# Mutating an antibody Fv against a YoeB family toxin

The target is a type II toxin-antitoxin system YoeB family toxin from Herbaspirillum.

Target sequence: MKLLLTPGAAEDLDFWQATDRPFAEKICRILRKLKHGQPLPGHQITQLPLNLHGLNAVRVSAEHRIVFERLRDDIIVHQCRFHI

Starting Fv, numbered sequentially along each chain: VH: QVQLVQSGAEVKKPGASVKVSCKASGYTSTGPSISWVRQAPGQGIEWMGWINQDLDVTNYAQKVQGRVTMTTDRSTSTAYMDLRSLRSDDTAVYYCARQIFSYSSSSNHLEHMEVWGQGTTVTVSS VL: DVVMTQSPLSLPVTLGQPASISCRSSQSLDSLPRPNGLNWFQQRPGQSPRRLIYKVSNRASGVPDRFSGSGSGTDFTLKISRVEAEDVGFYYCMQDLVLPITFGGGTKVEIK

Folding the sequences together gives this model.
């Protein structure tokens, strides 16, 4: 199972690395768990409406989400900042 | 001034490999993502892939999947793109790009900019 | 893959006059969560590409305000309000909504 980042997700990770390294590390830890199919205790996962092509959101904080989708054997991360 | 400095031009035969380097120069913090594109003579820009060195995650374009390896060396601030089994249609100028963060004392903030390497010409001829 | 089609392929312009470049995508770029994944790049002769516009209409740092982007869905436009000599070169649209990232074929801007 591969973890793939869109340019938008990569931009969000760059932002967190520059402004809040502990939060960037929290996001990276969640992403590694997703890649390895591990549980995410303390994080709510919500399937977004079908008009968003079955995207999923992981709650990282009140203000921020990780938005991703599953495609075949891959996880594609679209966003790591803000919520929808 | 921060720059991405790429390795010099290469001439290769079909079936060989090439490894292009991309070094961040200057004292700055670089973002974890390094992108690679190429541009064949007289042609447009083609995305090859990228690597995120914090997650150790790579995304490759399907056209080069299986022939390309992207790596980084944190100790030298250098990214590498290794393209194997070269063909004549791999002849191109290869570019790297990344985000650069620098502290601005005048604004007291981290500034964020996109920087590109100067390009590396790779010629594959029989 | 999302195909990006630019027109015109060649655009001779007079200094001080406006210029307009069109880009069409093979699928809508209005998708959430990151709508407007349309970018414009400039490549001056002998130079590396440079991002001009991101998210349809936002100018990158240091880009003069004579450059503007607009559009939605599948149709996008880059405008230069008054062409200057340093604007000579190639212009590419690029979508970064979905993988793989794809570029348009380019538009050559030259002074006539």

All structures and outcomes here are computed by a structural model and remain unverified by measurement.

Variant 1. Light-chain V98Q, in CDR-L3, is predicted to be neutral. Neither valine nor glutamine keeps in contact with the target. Light-chain K55 gains a salt bridge to target E11, without evident benefit, and the starting design remains the baseline.

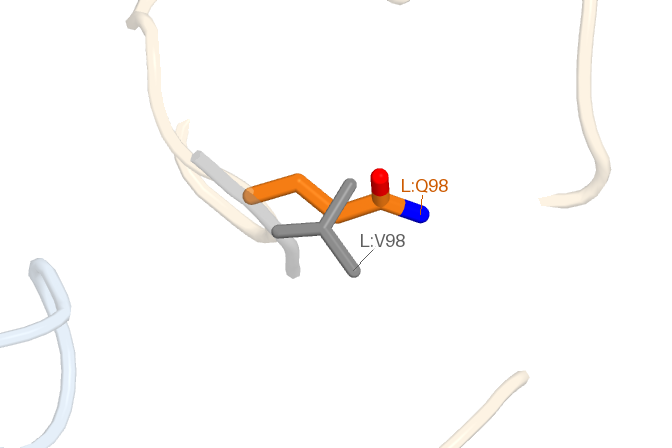
Light-chain V98Q has no target residue close enough to draw; close-ups show old side chains in gray, new ones in orange and target residues in blue. These views use one predicted model apiece and draw its polar contacts as dashes; the text counts only contacts that most of the models share.

Variant 2. Light-chain D96W, in CDR-L3, leaves predicted binding about the same. Aspartate rests against target P7, while tryptophan also reaches G8, and heavy-chain H112 gains a hydrogen bond to target E11. The added contact brings no clear advantage, so the baseline stands.

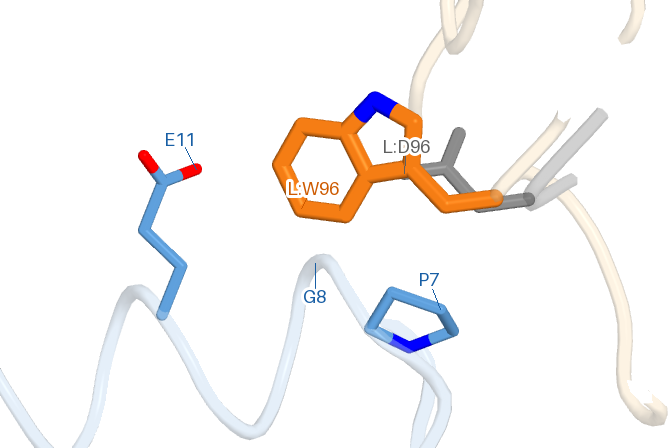
Light-chain D96W with target P7, G8 and E11.

Variant 3. Heavy-chain S33I, in CDR-H1, is predicted to weaken binding. Serine only grazes target A10 and D14, and with isoleucine the complex cannot be modelled reliably. A larger, branched side chain may fit poorly here. Serine stays.

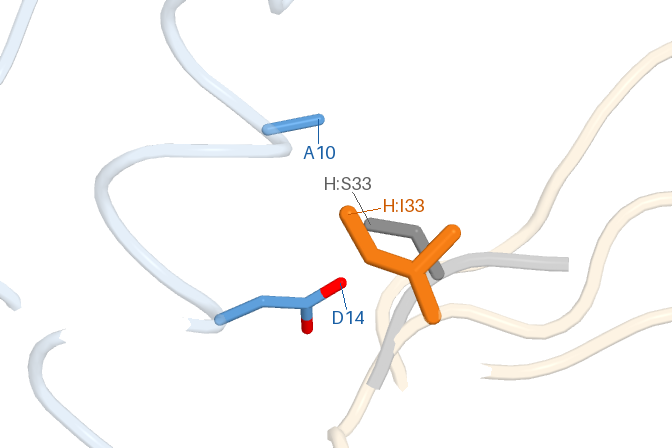
Heavy-chain S33I with target A10 and D14.

Variant 4. Heavy-chain L55A with light-chain P33E, D96F and L97R is predicted to be deleterious. In the baseline, heavy-chain L55 of CDR-H2 nestles among target L5, C28, L31 and R32, and light-chain P33 of CDR-L1 meets target L55 and H78. Shrinking the leucine or adding charge beside nonpolar surface could be costly, but no dependable pose emerges to show which. All four mutations are discarded.

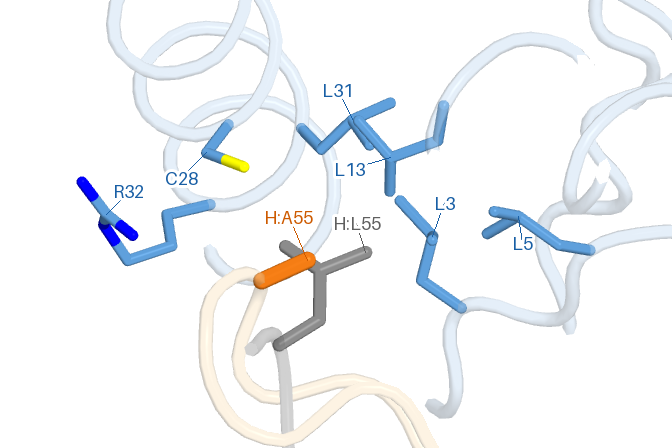
Heavy-chain L55A with target L3, L5, L13, C28, L31 and R32.

Variant 5. With heavy-chain G31Y and L55V and light-chain P33A and R34K, the modelled interaction gets weaker. Heavy-chain L55 is again shortened, and the light-chain arginine that pairs with target D12 is replaced. The pose is too uncertain to reveal new contacts or single out a cause, and the baseline is retained.

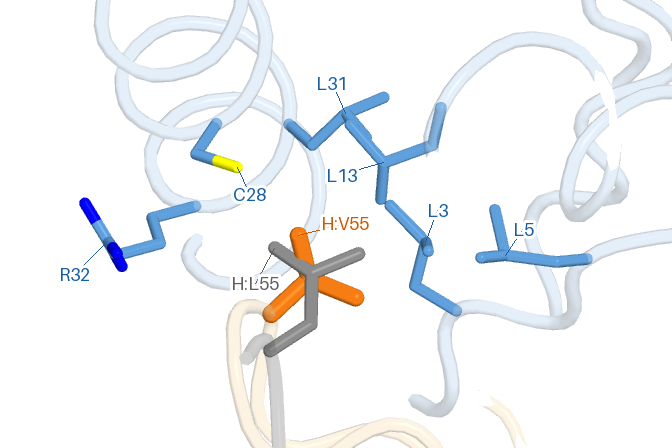
Heavy-chain L55V with target L3, L5, L13, C28, L31 and R32.

Variant 6. Heavy-chain Q99R, in CDR-H3, is predicted to strengthen binding. Glutamine simply lies against target D14, whereas arginine forms a salt bridge with it and also reaches E11. A positive charge probably suits this acidic face of the helix. Heavy-chain L110 also gains contact with target T19, and this variant becomes the baseline.

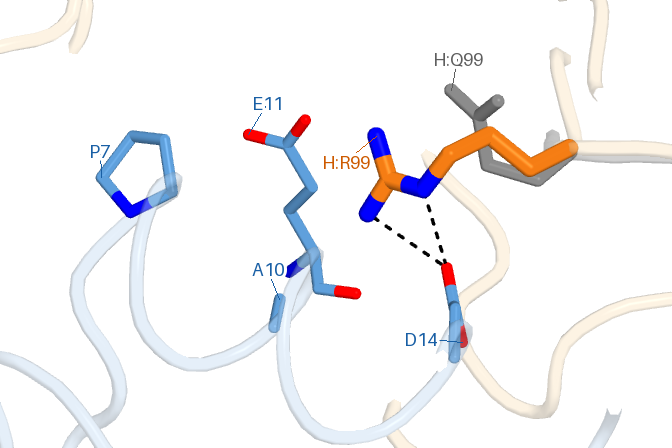
Heavy-chain Q99R with target P7, A10, E11 and D14.

Variant 7. Heavy-chain V57S, in CDR-H2, is predicted to be neutral. Valine leans on target L3, while serine hydrogen-bonds to that strand residue's backbone. The polar contact appears to offset the lost nonpolar one, and valine is kept.

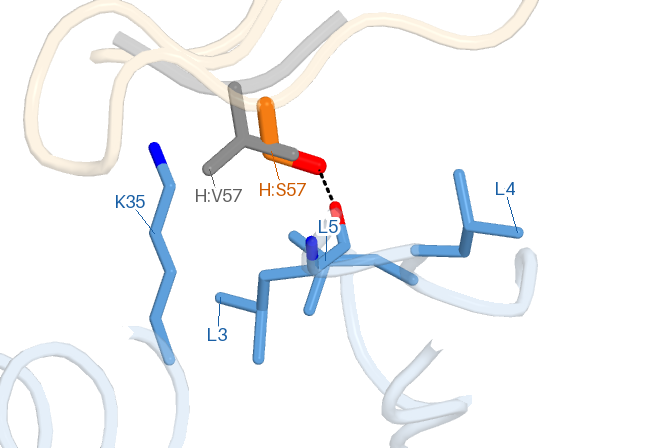
Heavy-chain V57S with target L3, L4, L5 and K35.

Variant 8. Light-chain D96A is predicted to be beneficial. Alanine preserves the contact with target P7. Elsewhere, heavy-chain N59 gains a hydrogen bond to the backbone of target L3, and heavy-chain L55 loses contact with target R32. Since tryptophan also removed the charge without helping, a side chain both small and uncharged may best suit the proline. D96A joins the baseline.

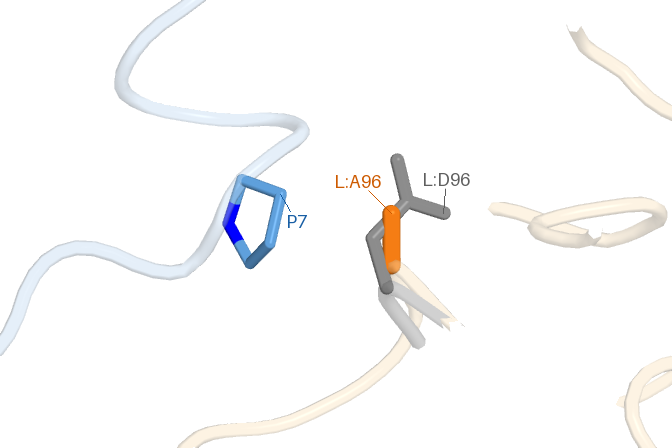
Light-chain D96A with target P7.

Variant 9. Heavy-chain D54E, R99I and F101M with light-chain L32R are predicted to weaken binding greatly. Isoleucine gives up the salt bridge to target D14, and the light-chain arginine only brushes target L52, where leucine sat snugly. These losses plausibly outweigh methionine's added contact with target F15, while glutamate merely preserves a backbone hydrogen bond to target R32. The effects cannot be separated, and the set is dropped.

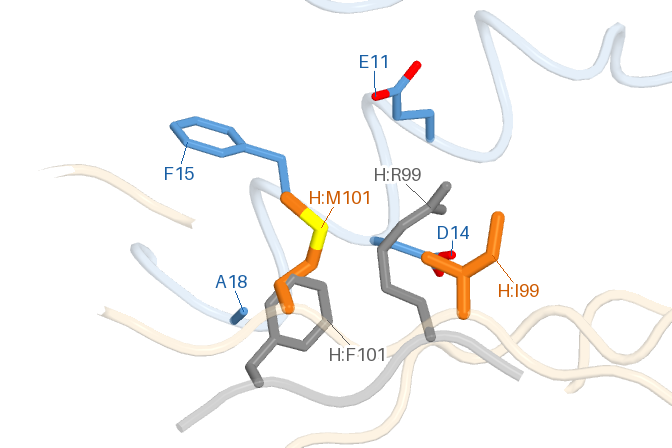
Heavy-chain F101M and R99I with target E11, D14, F15 and A18.

Variant 10. Light-chain L97Y, in CDR-L3, makes the modelled interaction weaker. Both side chains only skim target T6 and P7, so local contacts do not explain the result. Heavy-chain N59 loses its hydrogen bond to target L3, which may reflect an indirect shift. Leucine stays.

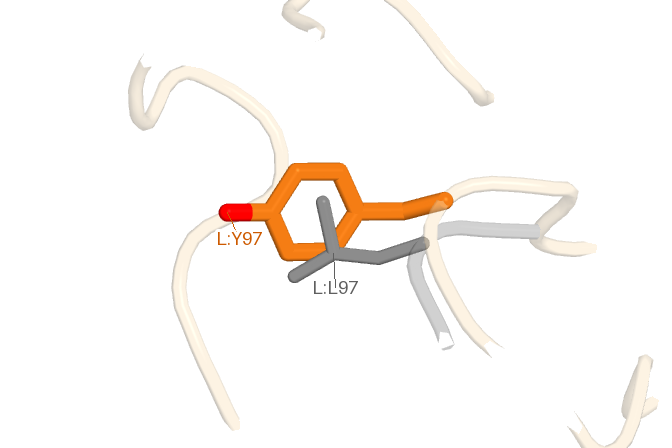
Light-chain L97Y, with no target residue close enough to draw.

Variant 11. Combining heavy-chain G31D, S33I and I34L with light-chain L32I is predicted to be deleterious. Heavy-chain I33 keeps a backbone hydrogen bond to target D14 and adds contact with A10, but neighbouring heavy-chain P32 loses its hold on target D14 and Q17. Light-chain I32 still meets target L52. Because S33I was unfavorable alone, it is a reasonable suspect, though not isolated here. The baseline is unchanged.

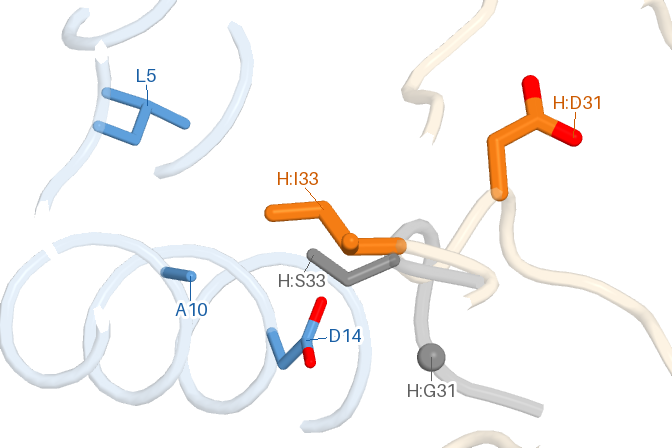
Heavy-chain S33I and G31D with target L5, A10 and D14.

Variant 12. Under heavy-chain S33R and D54L with light-chain L97Q and L99A, the modelled interaction gets much weaker. The arginine forms a salt bridge with target D14, and the new leucine reaches target C28. However, heavy-chain W50 and N59 lose contacts along target L3 to L5, and the light-chain replacements graze only target P7. Loosening the grip on this strand may cost more than the new contacts return. None is carried forward.

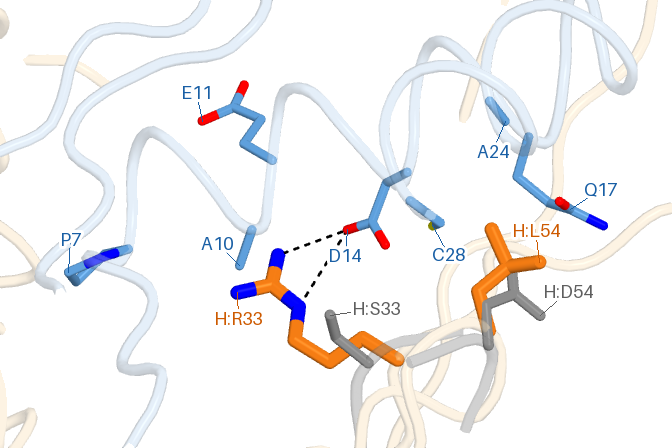
Heavy-chain D54L and S33R with target P7, A10, E11, D14, Q17, A24 and C28.

Variant 13. Heavy-chain G31D and D54M with light-chain P33F and R34H are predicted to strengthen binding. Where the baseline's light-chain proline meets only target V67, phenylalanine spreads across target L48, L55, V67, H78, Q79 and I84, a largely nonpolar patch suited to an aromatic ring. Histidine trades arginine's salt bridge with target D12 for a hydrogen bond, keeps the bond to the G8 backbone and adds one to the H78 backbone.

On the heavy chain, methionine retains the backbone hydrogen bond to target R32 and extends over target Q17, R21, A24, E25 and C28. The backbone of heavy-chain D31 hydrogen-bonds to target Q17. Broader packing by phenylalanine and methionine is a plausible source of the gain, but no mutation is tested alone. All four enter the baseline.

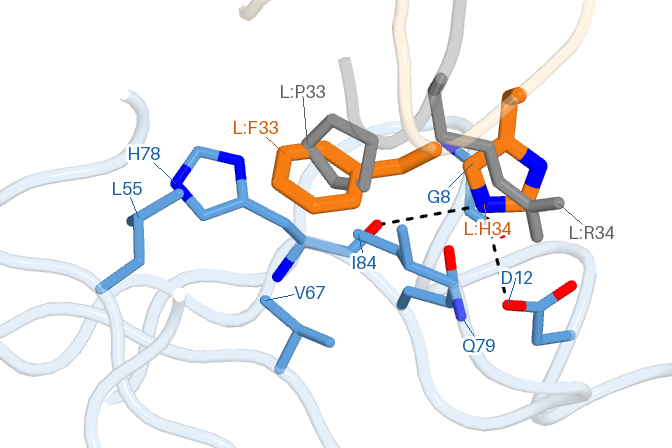
Light-chain P33F and R34H with target G8, D12, L55, V67, H78, Q79 and I84.

Variant 14. Heavy-chain V57L is predicted to be neutral. Leucine covers target L3 as valine does, while heavy-chain L55 loses its own contact with that residue. Together with the serine result, this suggests a tolerant position. Valine remains.

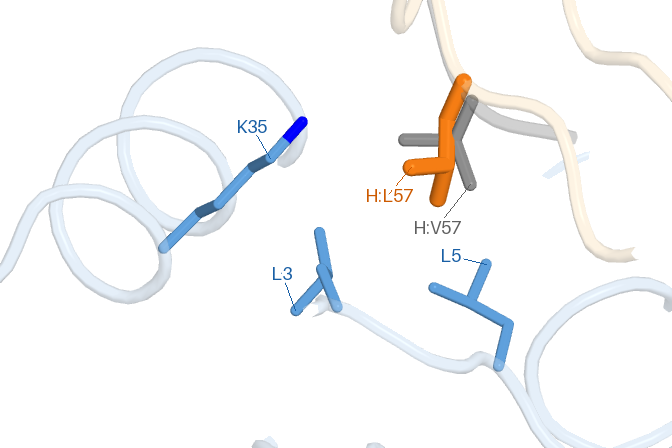
Heavy-chain V57L with target L3, L5 and K35.

Variant 15. Heavy-chain P32G, in CDR-H1, leaves the modelled interaction essentially unchanged. In this baseline, proline makes only glancing contact with target D14 and Q17, as does glycine, so the ring probably has little to contribute. The mutation is not adopted.

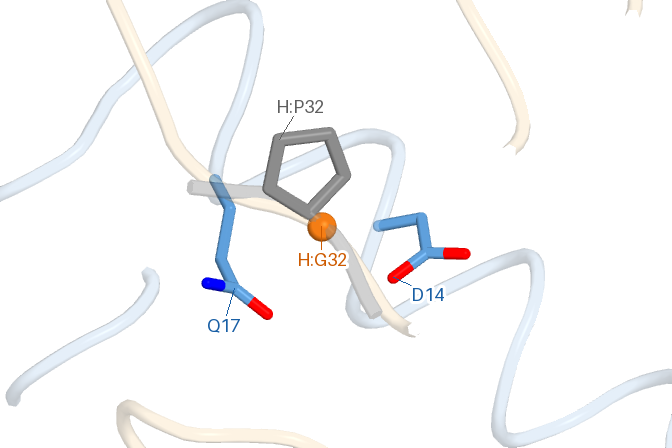
Heavy-chain P32G with target D14 and Q17.

Variant 16. Heavy-chain L110I, in CDR-H3, makes little difference to predicted binding. Leucine lies against target F15 and T19, whereas isoleucine just brushes T19, suggesting that these contacts matter little. Leucine is retained.

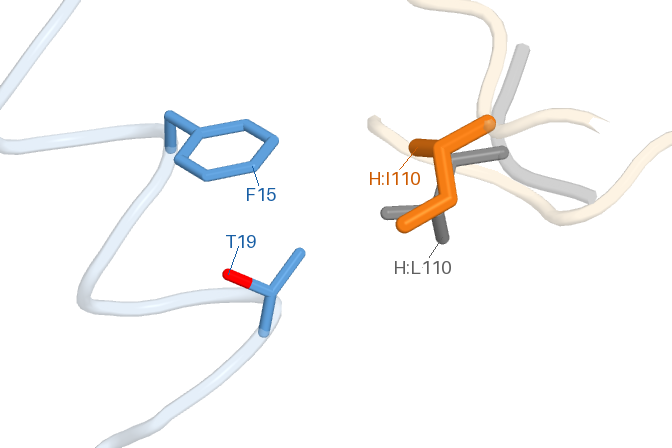
Heavy-chain L110I with target F15 and T19.

The best design overall is variant 13, which is predicted to bind far more strongly than the start and has a confidently modelled interface. It carries heavy-chain G31D, D54M and Q99R and light-chain P33F, R34H and D96A.

Final sequence: VH: QVQLVQSGAEVKKPGASVKVSCKASGYTSTDPSISWVRQAPGQGIEWMGWINQMLDVTNYAQKVQGRVTMTTDRSTSTAYMDLRSLRSDDTAVYYCARRIFSYSSSSNHLEHMEVWGQGTTVTVSS VL: DVVMTQSPLSLPVTLGQPASISCRSSQSLDSLFHPNGLNWFQQRPGQSPRRLIYKVSNRASGVPDRFSGSGSGTDFTLKISRVEAEDVGFYYCMQALVLPITFGGGTKVEIK

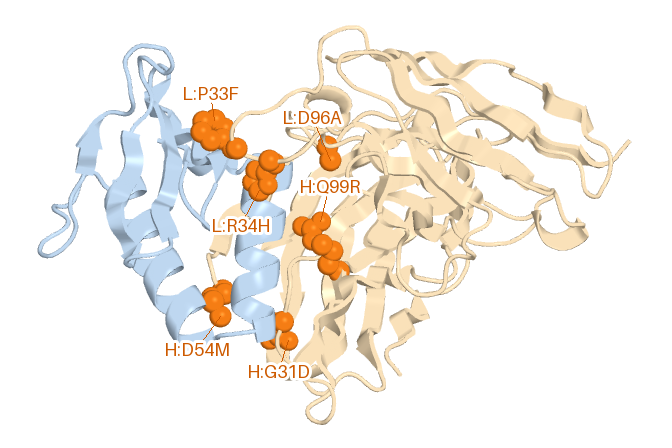
The final complex, with the target pale blue, the binder pale orange and side chains that differ from the start as orange spheres.

The predictions favor a positive side chain at heavy-chain 99, facing target E11 and D14, and a small, uncharged one at light-chain 96, beside target P7. These have the clearest support, since each helps on its own. Favored as a group are methionine at heavy-chain 54 along target Q17 to C28, aspartate at heavy-chain 31, an aromatic ring at light-chain 33 on the patch around target V67, and hydrogen-bonding histidine at light-chain 34 near target D12. Heavy-chain W50, L55 and N59 hold the target's L3 to L5 strand and appear worth preserving, while heavy-chain 32, 57 and 110 tolerate the substitutions tried.

The predictions disfavor bulk at heavy-chain 33 and tyrosine at light-chain 97. Less certainly, because the evidence comes from combined mutations, they also argue against shortening heavy-chain L55 or removing the charge of heavy-chain R99.